Nanobody substitutions at the surface of a ParE toxin

An isoleucine on a loop of the target lies against side chains from two of the nanobody's CDRs. Nearby are strands rich in leucine, valine and methionine, bordered by polar and acidic residues. The target is ParE, the toxin of an actinomycete type II toxin-antitoxin system, parDE. Binding has not been measured here; every structure and outcome is a computed prediction.

Target sequence: MYDVTTDQQAHAQLDALPAEALGYLAEARAVLEVAPWNGEPINTGYPDAPVRTLLFGAHGEGMVVYLILEDRRQVDLLKILWLS

Starting nanobody: EVQLVESGGGLVQPGGSLRLSCAASGRTDNILFMAWYRQAPGKGRELVAGIRITGLLKYADSVKGRFTISRDNAKNTLYLQMNSLRPEDTAVYYCVALSYGFVGGDEHNIEVDVYWGQGTLVTVSS

Folding the sequences together gives this model.
């Protein structure tokens, strides 16, 4: 399983999430602990790119952008967006 | 850096059809996601349909089989074909684009910007 951490650049975004979004983010975190490579690459010209995205929320309101540090079995959350 | 201009909203009877357009201009080469969101009166904004940079499509369950999202790469235009419209589809429809950039070329330091159109009203009423 991967260790999921939050980069400092995302702390303000995390702190700003409504309670509803935190529940959905926890579900997304669980996915990233198991299968982080199943997210969409940031750039199609580099399909093996370690920077990836995952949608979350009941209506697709959220997006997390993350970096996979495969050597450490770590996923670092870089941006957390809630579009509501 | 990205400008989005929506068109195609209007008044239509139940069972009718509309096609929404969103013309994108500016720096369109770093767009990772484009989508249509809608906001009905008294409700929050919800995803209707989206296109990932990979071409992967996502639809809200409530519109599957009735709405089709597509993109014309030559015109940088996102479309939403809405068929079999129902009164519950009444909402302001927004085009959204998410773009990214790496700060100083560092994959660990990324900016993501969100661009919204002005919205186009769709009313489905007898």
């Amino acid at each position: 399983m991967y260790d999921v951490t939050t980069d400092q650049q995302a702390h303000a975004q995390l702190d700003a999430l409504p309670a509803e979004a935190l529940g959905y983010l926890a579900e997304a975190r669980a996915v990233l602990e198991v299968a982080p490579w199943n997210g969409e690459p940031i750039n199609t010209g580099y399909p093996d790119a370690p920077v990836r995205t995952l949608l979350f929320g009941a209506h697709g309101e959220g997006m997390v952008v993350y970096l996979i540090l495969e050597d450490r079995r770590q996923v670092d959350l870089l941006k957390i967006l809630w579009l509501s | 850096e990205v400008q989005l201009v929506e068109s195609g909203g209007g008044l239509v009877q139940p069972g009718g059809s509309l096609r929404l357009s969103c013309a994108a201009s500016g720096r369109t080469d770093n767009i990772l996601f484009m989508a249509w969101y809608r906001q009905a009166p008294g409700k929050g904004r919800e995803l209707v349909a989206g296109i990932r940079i990979t071409g992967l499509l996502k639809y809200a369950d409530s519109v599957k089989g009735r709405f089709t999202i597509s993109r014309d790469n030559a015109k940088n235009t996102l479309y939403l074909q809405m068929n079999s419209l129902r009164p519950e589809d009444t909402a302001v429809y927004y085009c959204v684009a998410l773009s990214y950039g790496f700060v100083g070329g560092d994959e660990h330091n990324i900016e993501v910007d969100v661009y919204w159109g002005q919205g186009t009203l769709v009313t489905v009423s007898s």

Numbering runs sequentially along each chain, without an antibody scheme. That isoleucine is target I42, touched by CDR1 and CDR3. CDR2 lies along target E40 to T44, CDR3 stretches across the strands, and the framework meets target H59, G60 and L83. All substitutions are in the nanobody, and each candidate is compared with the parent sequence, the best design up to that point.

Candidate 1 is L56I + Y100D. In CDR2, L56 rests on target E40, while Y100 in CDR3 covers target I42 and hydrogen-bonds to N43. The result is a far poorer predicted binder, with no reliable placement on the toxin. Trading a ring for a short, charged group beside an isoleucine is plausibly costly, though L56I may contribute.

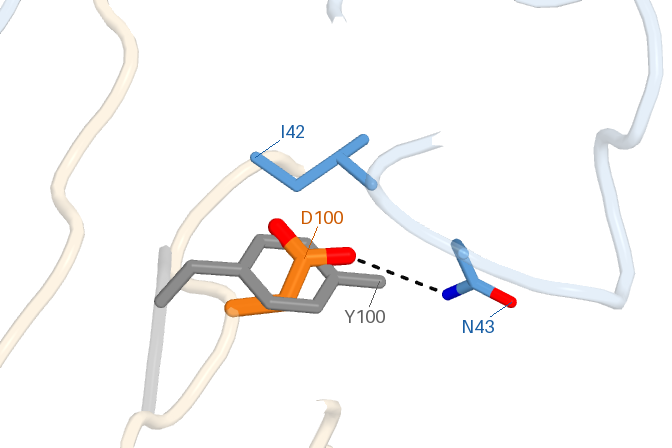
Y100D beside target I42 and N43, with the old side chain gray, the new one orange and target residues blue. Throughout, dashed lines are the polar contacts of just the one model drawn; only those that persist from model to model count as bonds in the text.

Candidate 2 carries T54E, replacing a CDR2 threonine that hydrogen-bonds to target E40 and touches P41 and T44. Predicted binding is essentially unchanged. The glutamate keeps only the T44 contact, and binder R52 exchanges a hydrogen bond to the backbone of target T53 for one to that of P41, which may compensate.

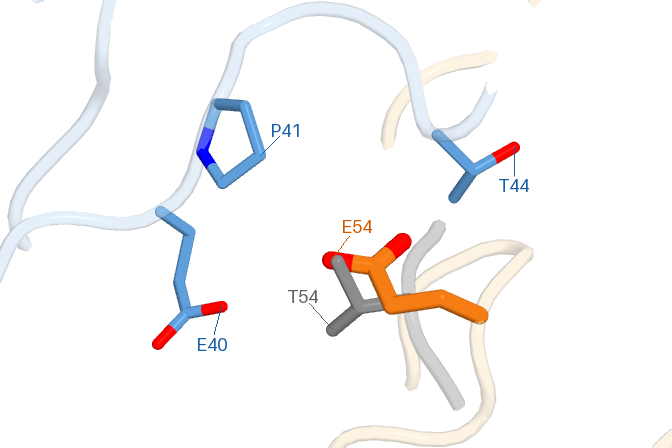
T54E with target E40, P41 and T44.

Candidate 3 combines I53L + I110Y. Binder I53, in CDR2, leans on target T44, and I110, in CDR3, on target L78. This is a much poorer predicted binder, and its position is uncertain. Tyrosine may be too bulky to sit against the strand, but the pair does not separate the two effects.

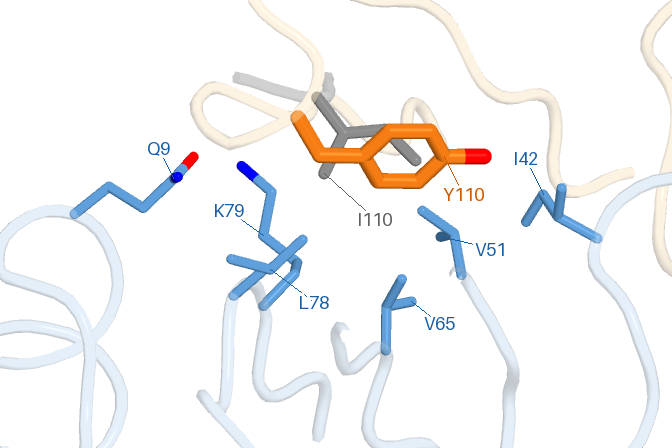
I110Y among target I42, V65, L78 and K79.

Candidate 4, L56A + F102M, alters the CDR2 leucine on target E40 and the CDR3 phenylalanine on target V51. It is neither a better nor a poorer predicted binder. The alanine only grazes E40, and the methionine hardly reaches target I42 and V51, so neither original contact seems to contribute much.

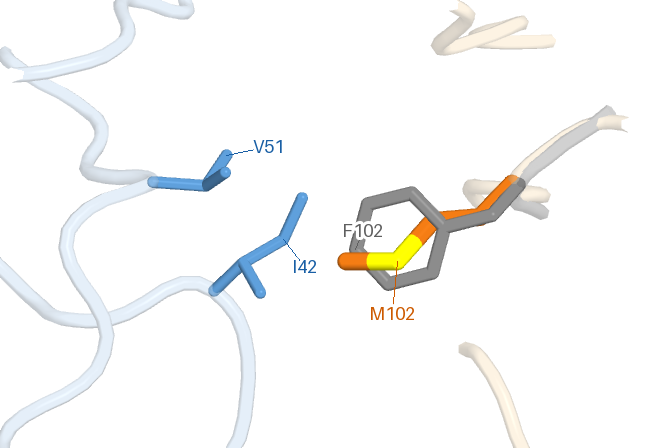
F102M next to target I42 and V51.

Candidate 5 makes Y100R alone, removing the ring on target I42 and its hydrogen bond to N43. A far poorer predicted binder results, without a dependable bound arrangement. Both charges have now fared badly here, which suggests that losing tyrosine matters more than the sign of the charge.

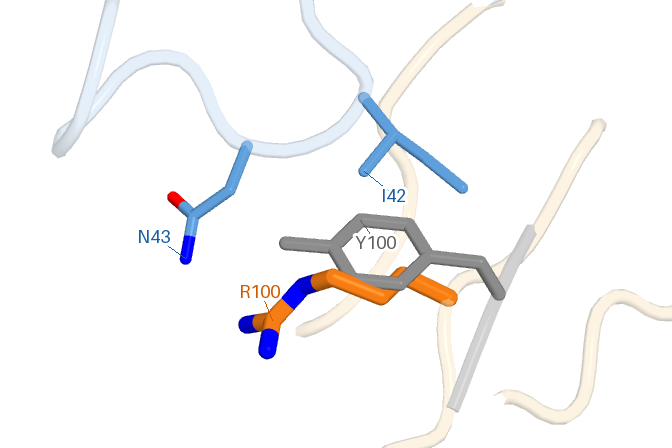
Y100R beside target I42 and N43.

Candidate 6 changes CDR3 through H108F + V114I. H108 lies on target L67 and hydrogen-bonds through its backbone to Q9, while V114 touches target L83. The pair gives a poorer predicted binder whose contacts cannot be read reliably. Lost polarity at 108 or crowding from an extra carbon at 114 could be responsible.

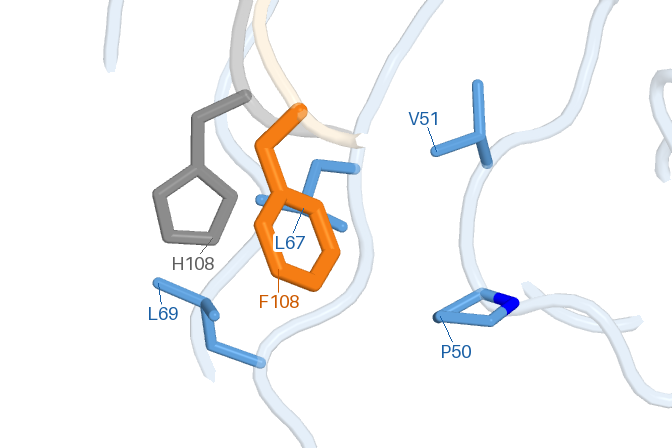
H108F near target P50, V51, L67 and L69.

Candidate 7 is I53L + N109Y. Binder I53 contacts target T44, whereas N109 in CDR3 only brushes target Q9. As a predicted binder it is level with the parent sequence. Both new residues behave like the old ones; elsewhere, binder H108 gains a hydrogen bond to target D7 and binder R52 loses one to the backbone of target T53. Leucine appears tolerated, pointing to I110Y as the trouble in candidate 3.

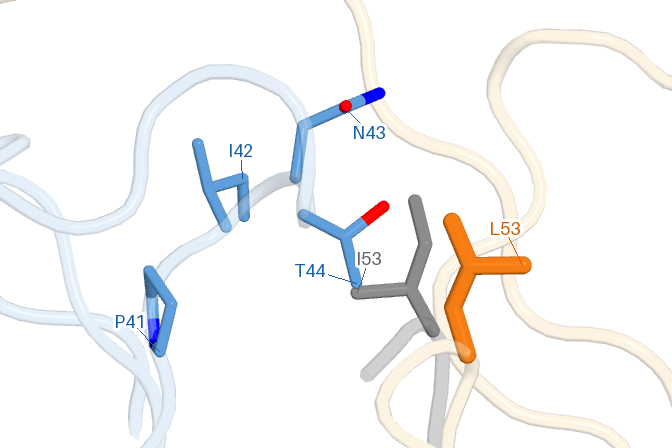
I53L along target P41, I42, N43 and T44.

Candidate 8, T54R + I110Q, replaces the threonine bonded to target E40 and the isoleucine against target L78. It is a far poorer predicted binder and finds no convincing placement. Position 54 has already accepted glutamate, so I suspect the polar amide facing a hydrophobic strand, although arginine may also disturb CDR2.

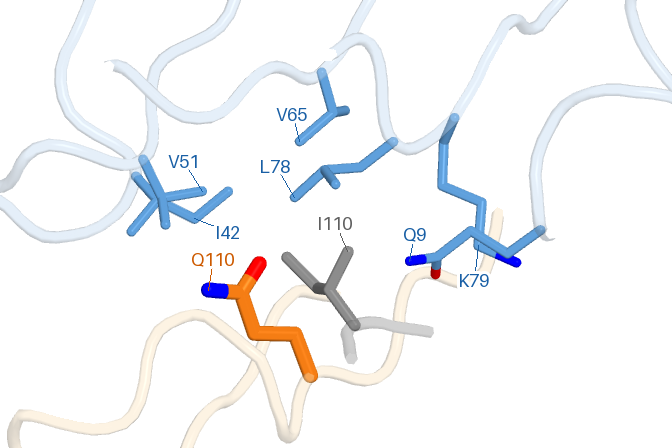
I110Q laid onto the earlier design's pose, near target V65, L78 and K79.

Candidate 9 puts L32Q + F33L into CDR1, where both original residues touch target M63 and L32 also reaches target I42. The outcome is a much poorer predicted binder with an ill-defined complex. One substitution adds polarity and the other removes a ring, so together they probably leave this hydrophobic patch badly covered.

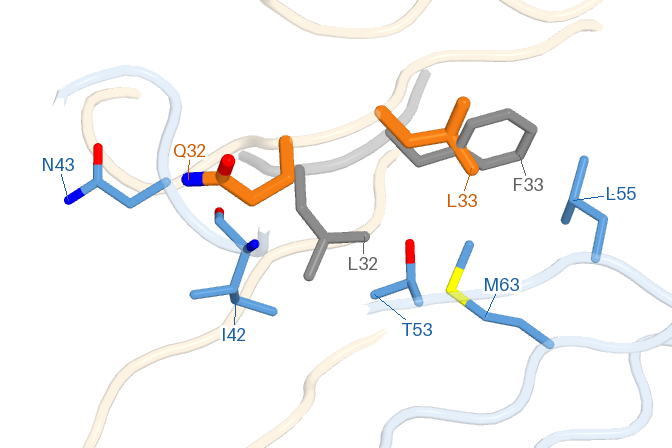
L32Q + F33L laid onto the earlier design's pose, near target I42, L55 and M63.

Candidate 10 pairs R52L + I110Y. In CDR2, R52 lies against target E40 and hydrogen-bonds to the side chain and backbone of target T53; binder I110 sits on target L78. This too is a far poorer predicted binder, with no trustworthy geometry. I110Y is shared with candidate 3 and is the likelier cause, leaving the effect of R52L unknown.

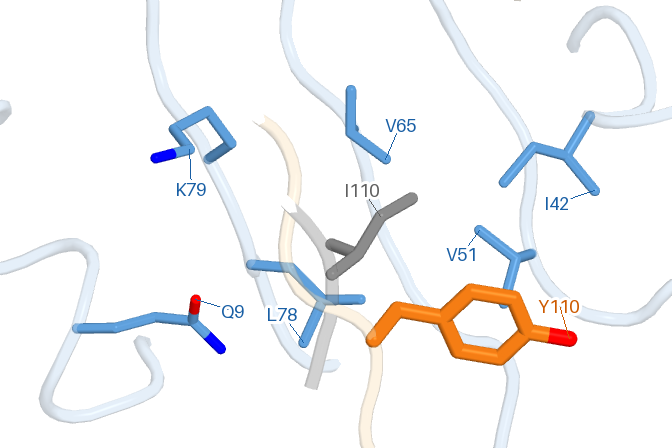
I110Y with target Q9, V65, L78 and K79.

Candidate 11 carries Y100Q + I110W, changing the CDR3 contacts with target I42 and N43 and with target L78. It is far poorer as a predicted binder, and no clear interface emerges. Either the missing ring at 100 or the oversized one at 110 could explain this.

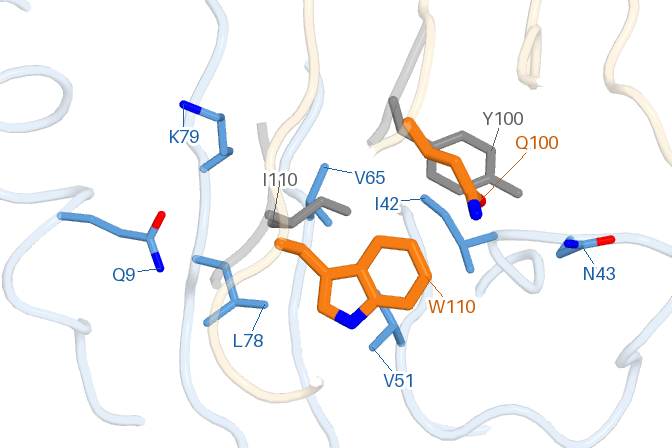
Y100Q + I110W around target I42, N43, V65 and L78.

Candidate 12 is T54S + V114L, at the threonine touching target E40, P41 and T44 and the valine on target L83. The combination makes a poorer predicted binder, too uncertainly placed to assign contacts. Both candidates that enlarge V114 have lost ground, hinting at limited room, but neither changes it alone.

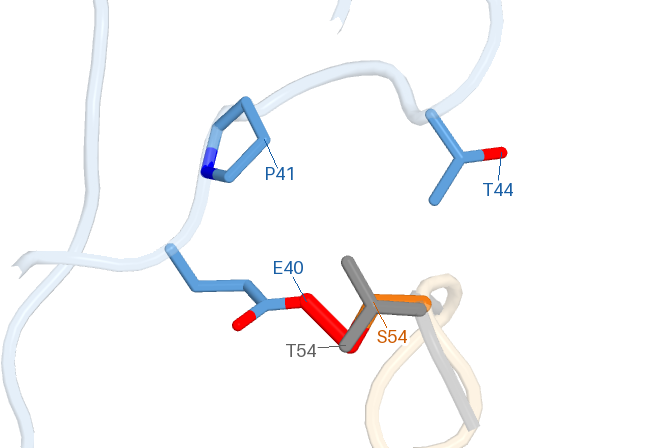
T54S beside target E40, P41 and T44.

Candidate 13, R52A + H108Y, replaces the arginine bonded to target T53 and the histidine contacting target Q9 and L67. It is a comparable predicted binder. Alanine still touches target E40 and tyrosine still touches L67, but the hydrogen bonds at both positions disappear, as does the contact of binder F102 with target V51. The arginine's bonds therefore seem dispensable.

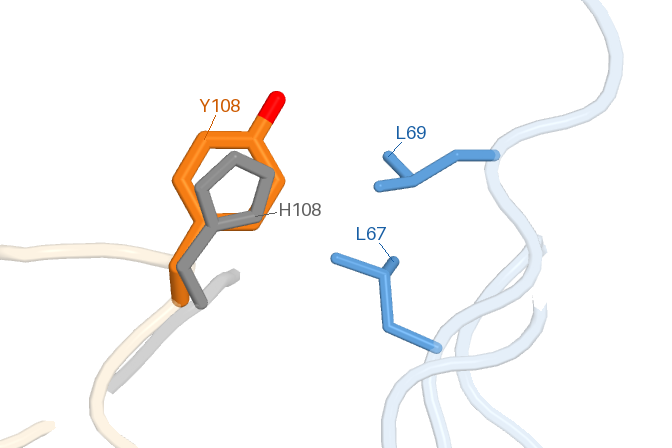
H108Y against target L67 and L69.

Candidate 14 is R52A + H108R, again altering the residues that meet target E40 and T53, and Q9 and L67. This one is a better predicted binder and becomes the parent sequence. A52 scarcely reaches E40, while R108 preserves the backbone bond to Q9 and the L67 contact. Only position 108 differs from candidate 13, so arginine accounts for the advantage over it, perhaps because its charge complements target D7 and D76.

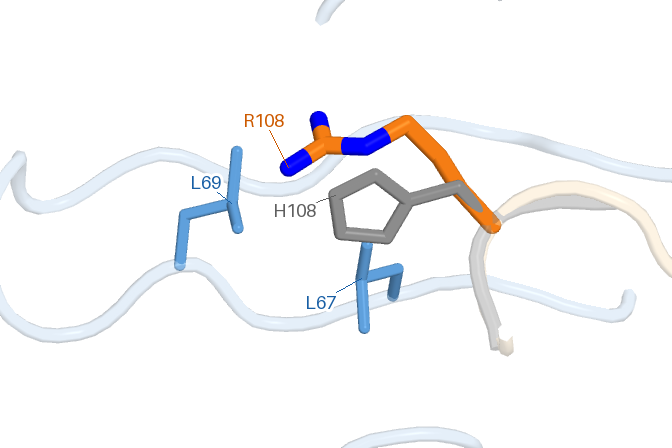
H108R against target L67 and L69.

Candidate 15 makes I110V, shortening a side chain that in the new parent sequence touches target I42, V65 and L78. Predicted binding stays about the same. Valine retains only L78, suggesting that a compact aliphatic group on that leucine suffices, whereas candidates with aromatic or polar replacements fare badly.

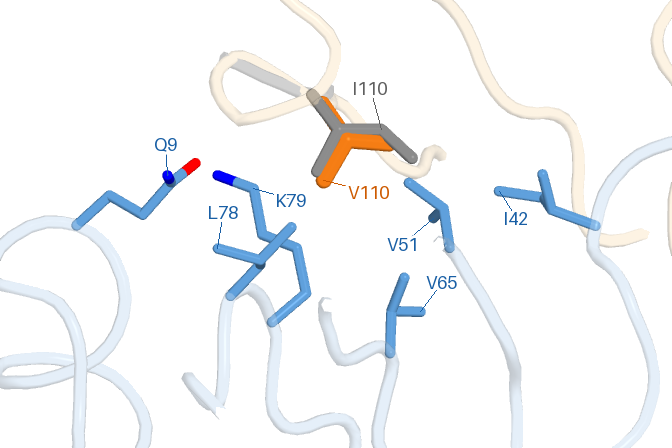
I110V among target I42, V65 and L78.

Candidate 16 introduces L32F at the CDR1 leucine lying on target I42 and M63. It is a far better predicted binder and is carried forward. Phenylalanine keeps both contacts and adds target T53, probably filling the space between loop and strands more completely. Elsewhere, binder R45 meets target S84, binder E46 hydrogen-bonds to target H59, and binder Y100 settles against target N43, while binder V112 leaves target L81. The whole nanobody may be seated a little differently.

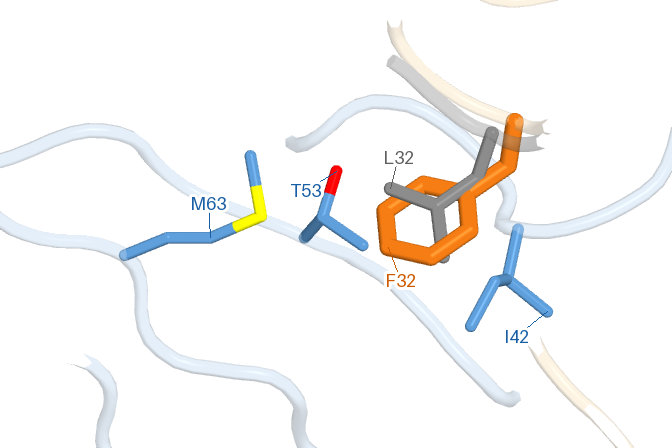
L32F with target I42, T53 and M63.

Candidate 17 is M34K + A52F. M34 in CDR1 has no persistent contact with the toxin, and binder A52 touches target E40. Together the substitutions yield a better predicted binder, and both enter the parent sequence. F52 keeps E40 and reaches target L55, while K34 still makes no lasting contact. Added hydrophobic packing is the likely reason, though an indirect effect of lysine cannot be excluded.

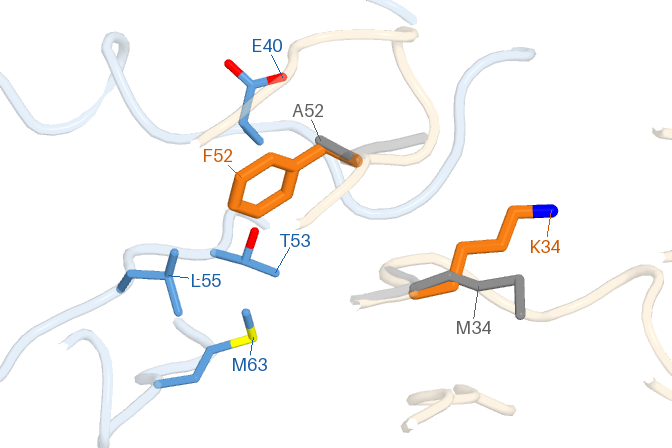
M34K + A52F, with target E40, T53, L55 and M63.

Candidate 18 carries F33H + I53F. Binder F33 now rests on target L55 and M63, and binder I53 on target N43 and T44. The result is an equivalent predicted binder, so the parent sequence stays. F53 spreads across target P41 to T44 and P47, and binder D29 and Y100 gain hydrogen bonds to target T44. However, H33 loses target L55, and binder F102 and V112 lose target V51 and K79, respectively. The gains and losses may cancel.

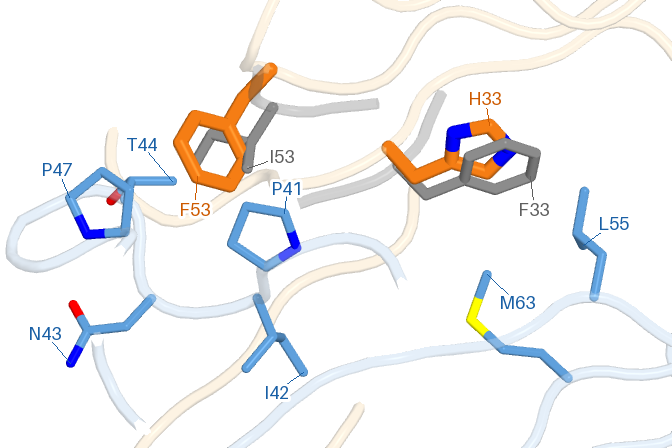
F33H + I53F near target P41 to T44, P47, L55 and M63.

The best design overall is candidate 17, a far better predicted binder than the start, from which it differs by L32F + M34K + R52F + H108R. In its confidently modelled interface, R108 forms salt bridges with target D7 and D76.

Final nanobody: EVQLVESGGGLVQPGGSLRLSCAASGRTDNIFFKAWYRQAPGKGRELVAGIFITGLLKYADSVKGRFTISRDNAKNTLYLQMNSLRPEDTAVYYCVALSYGFVGGDERNIEVDVYWGQGTLVTVSS

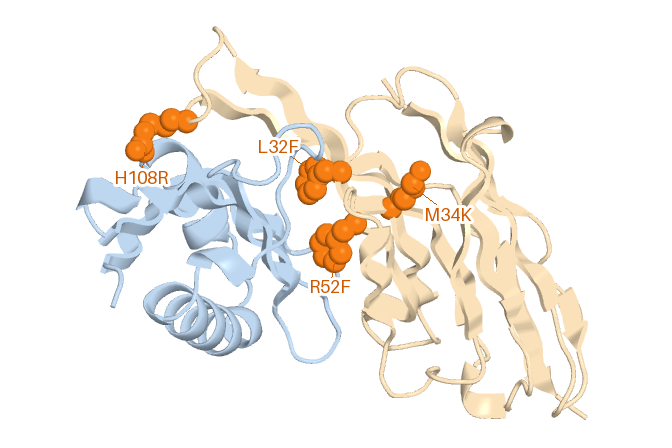
The whole final complex, with the target pale blue, the nanobody pale orange and side chains that differ from the start as orange spheres.

The predictions favor a binder that covers target I42, L55 and M63 with aromatic side chains. Phenylalanine at binder position 32 has the clearest support, accompanied by phenylalanines at 33 and 52 and tyrosine at 100. Arginine at 108 suits the place where target L67 adjoins two aspartates. Along target L78 and L83, the preference appears to be for compact aliphatic residues, isoleucine or valine at binder 110 and valine at 114, while the framework holds target H59 and G60. Binder positions 53, 56, 102 and 109 seem more forgiving. The changes to avoid are replacing the ring at 100 with a charged or polar group and, on the weaker evidence of paired substitutions, making 32 polar, putting an aromatic or polar residue at 110, or enlarging 114.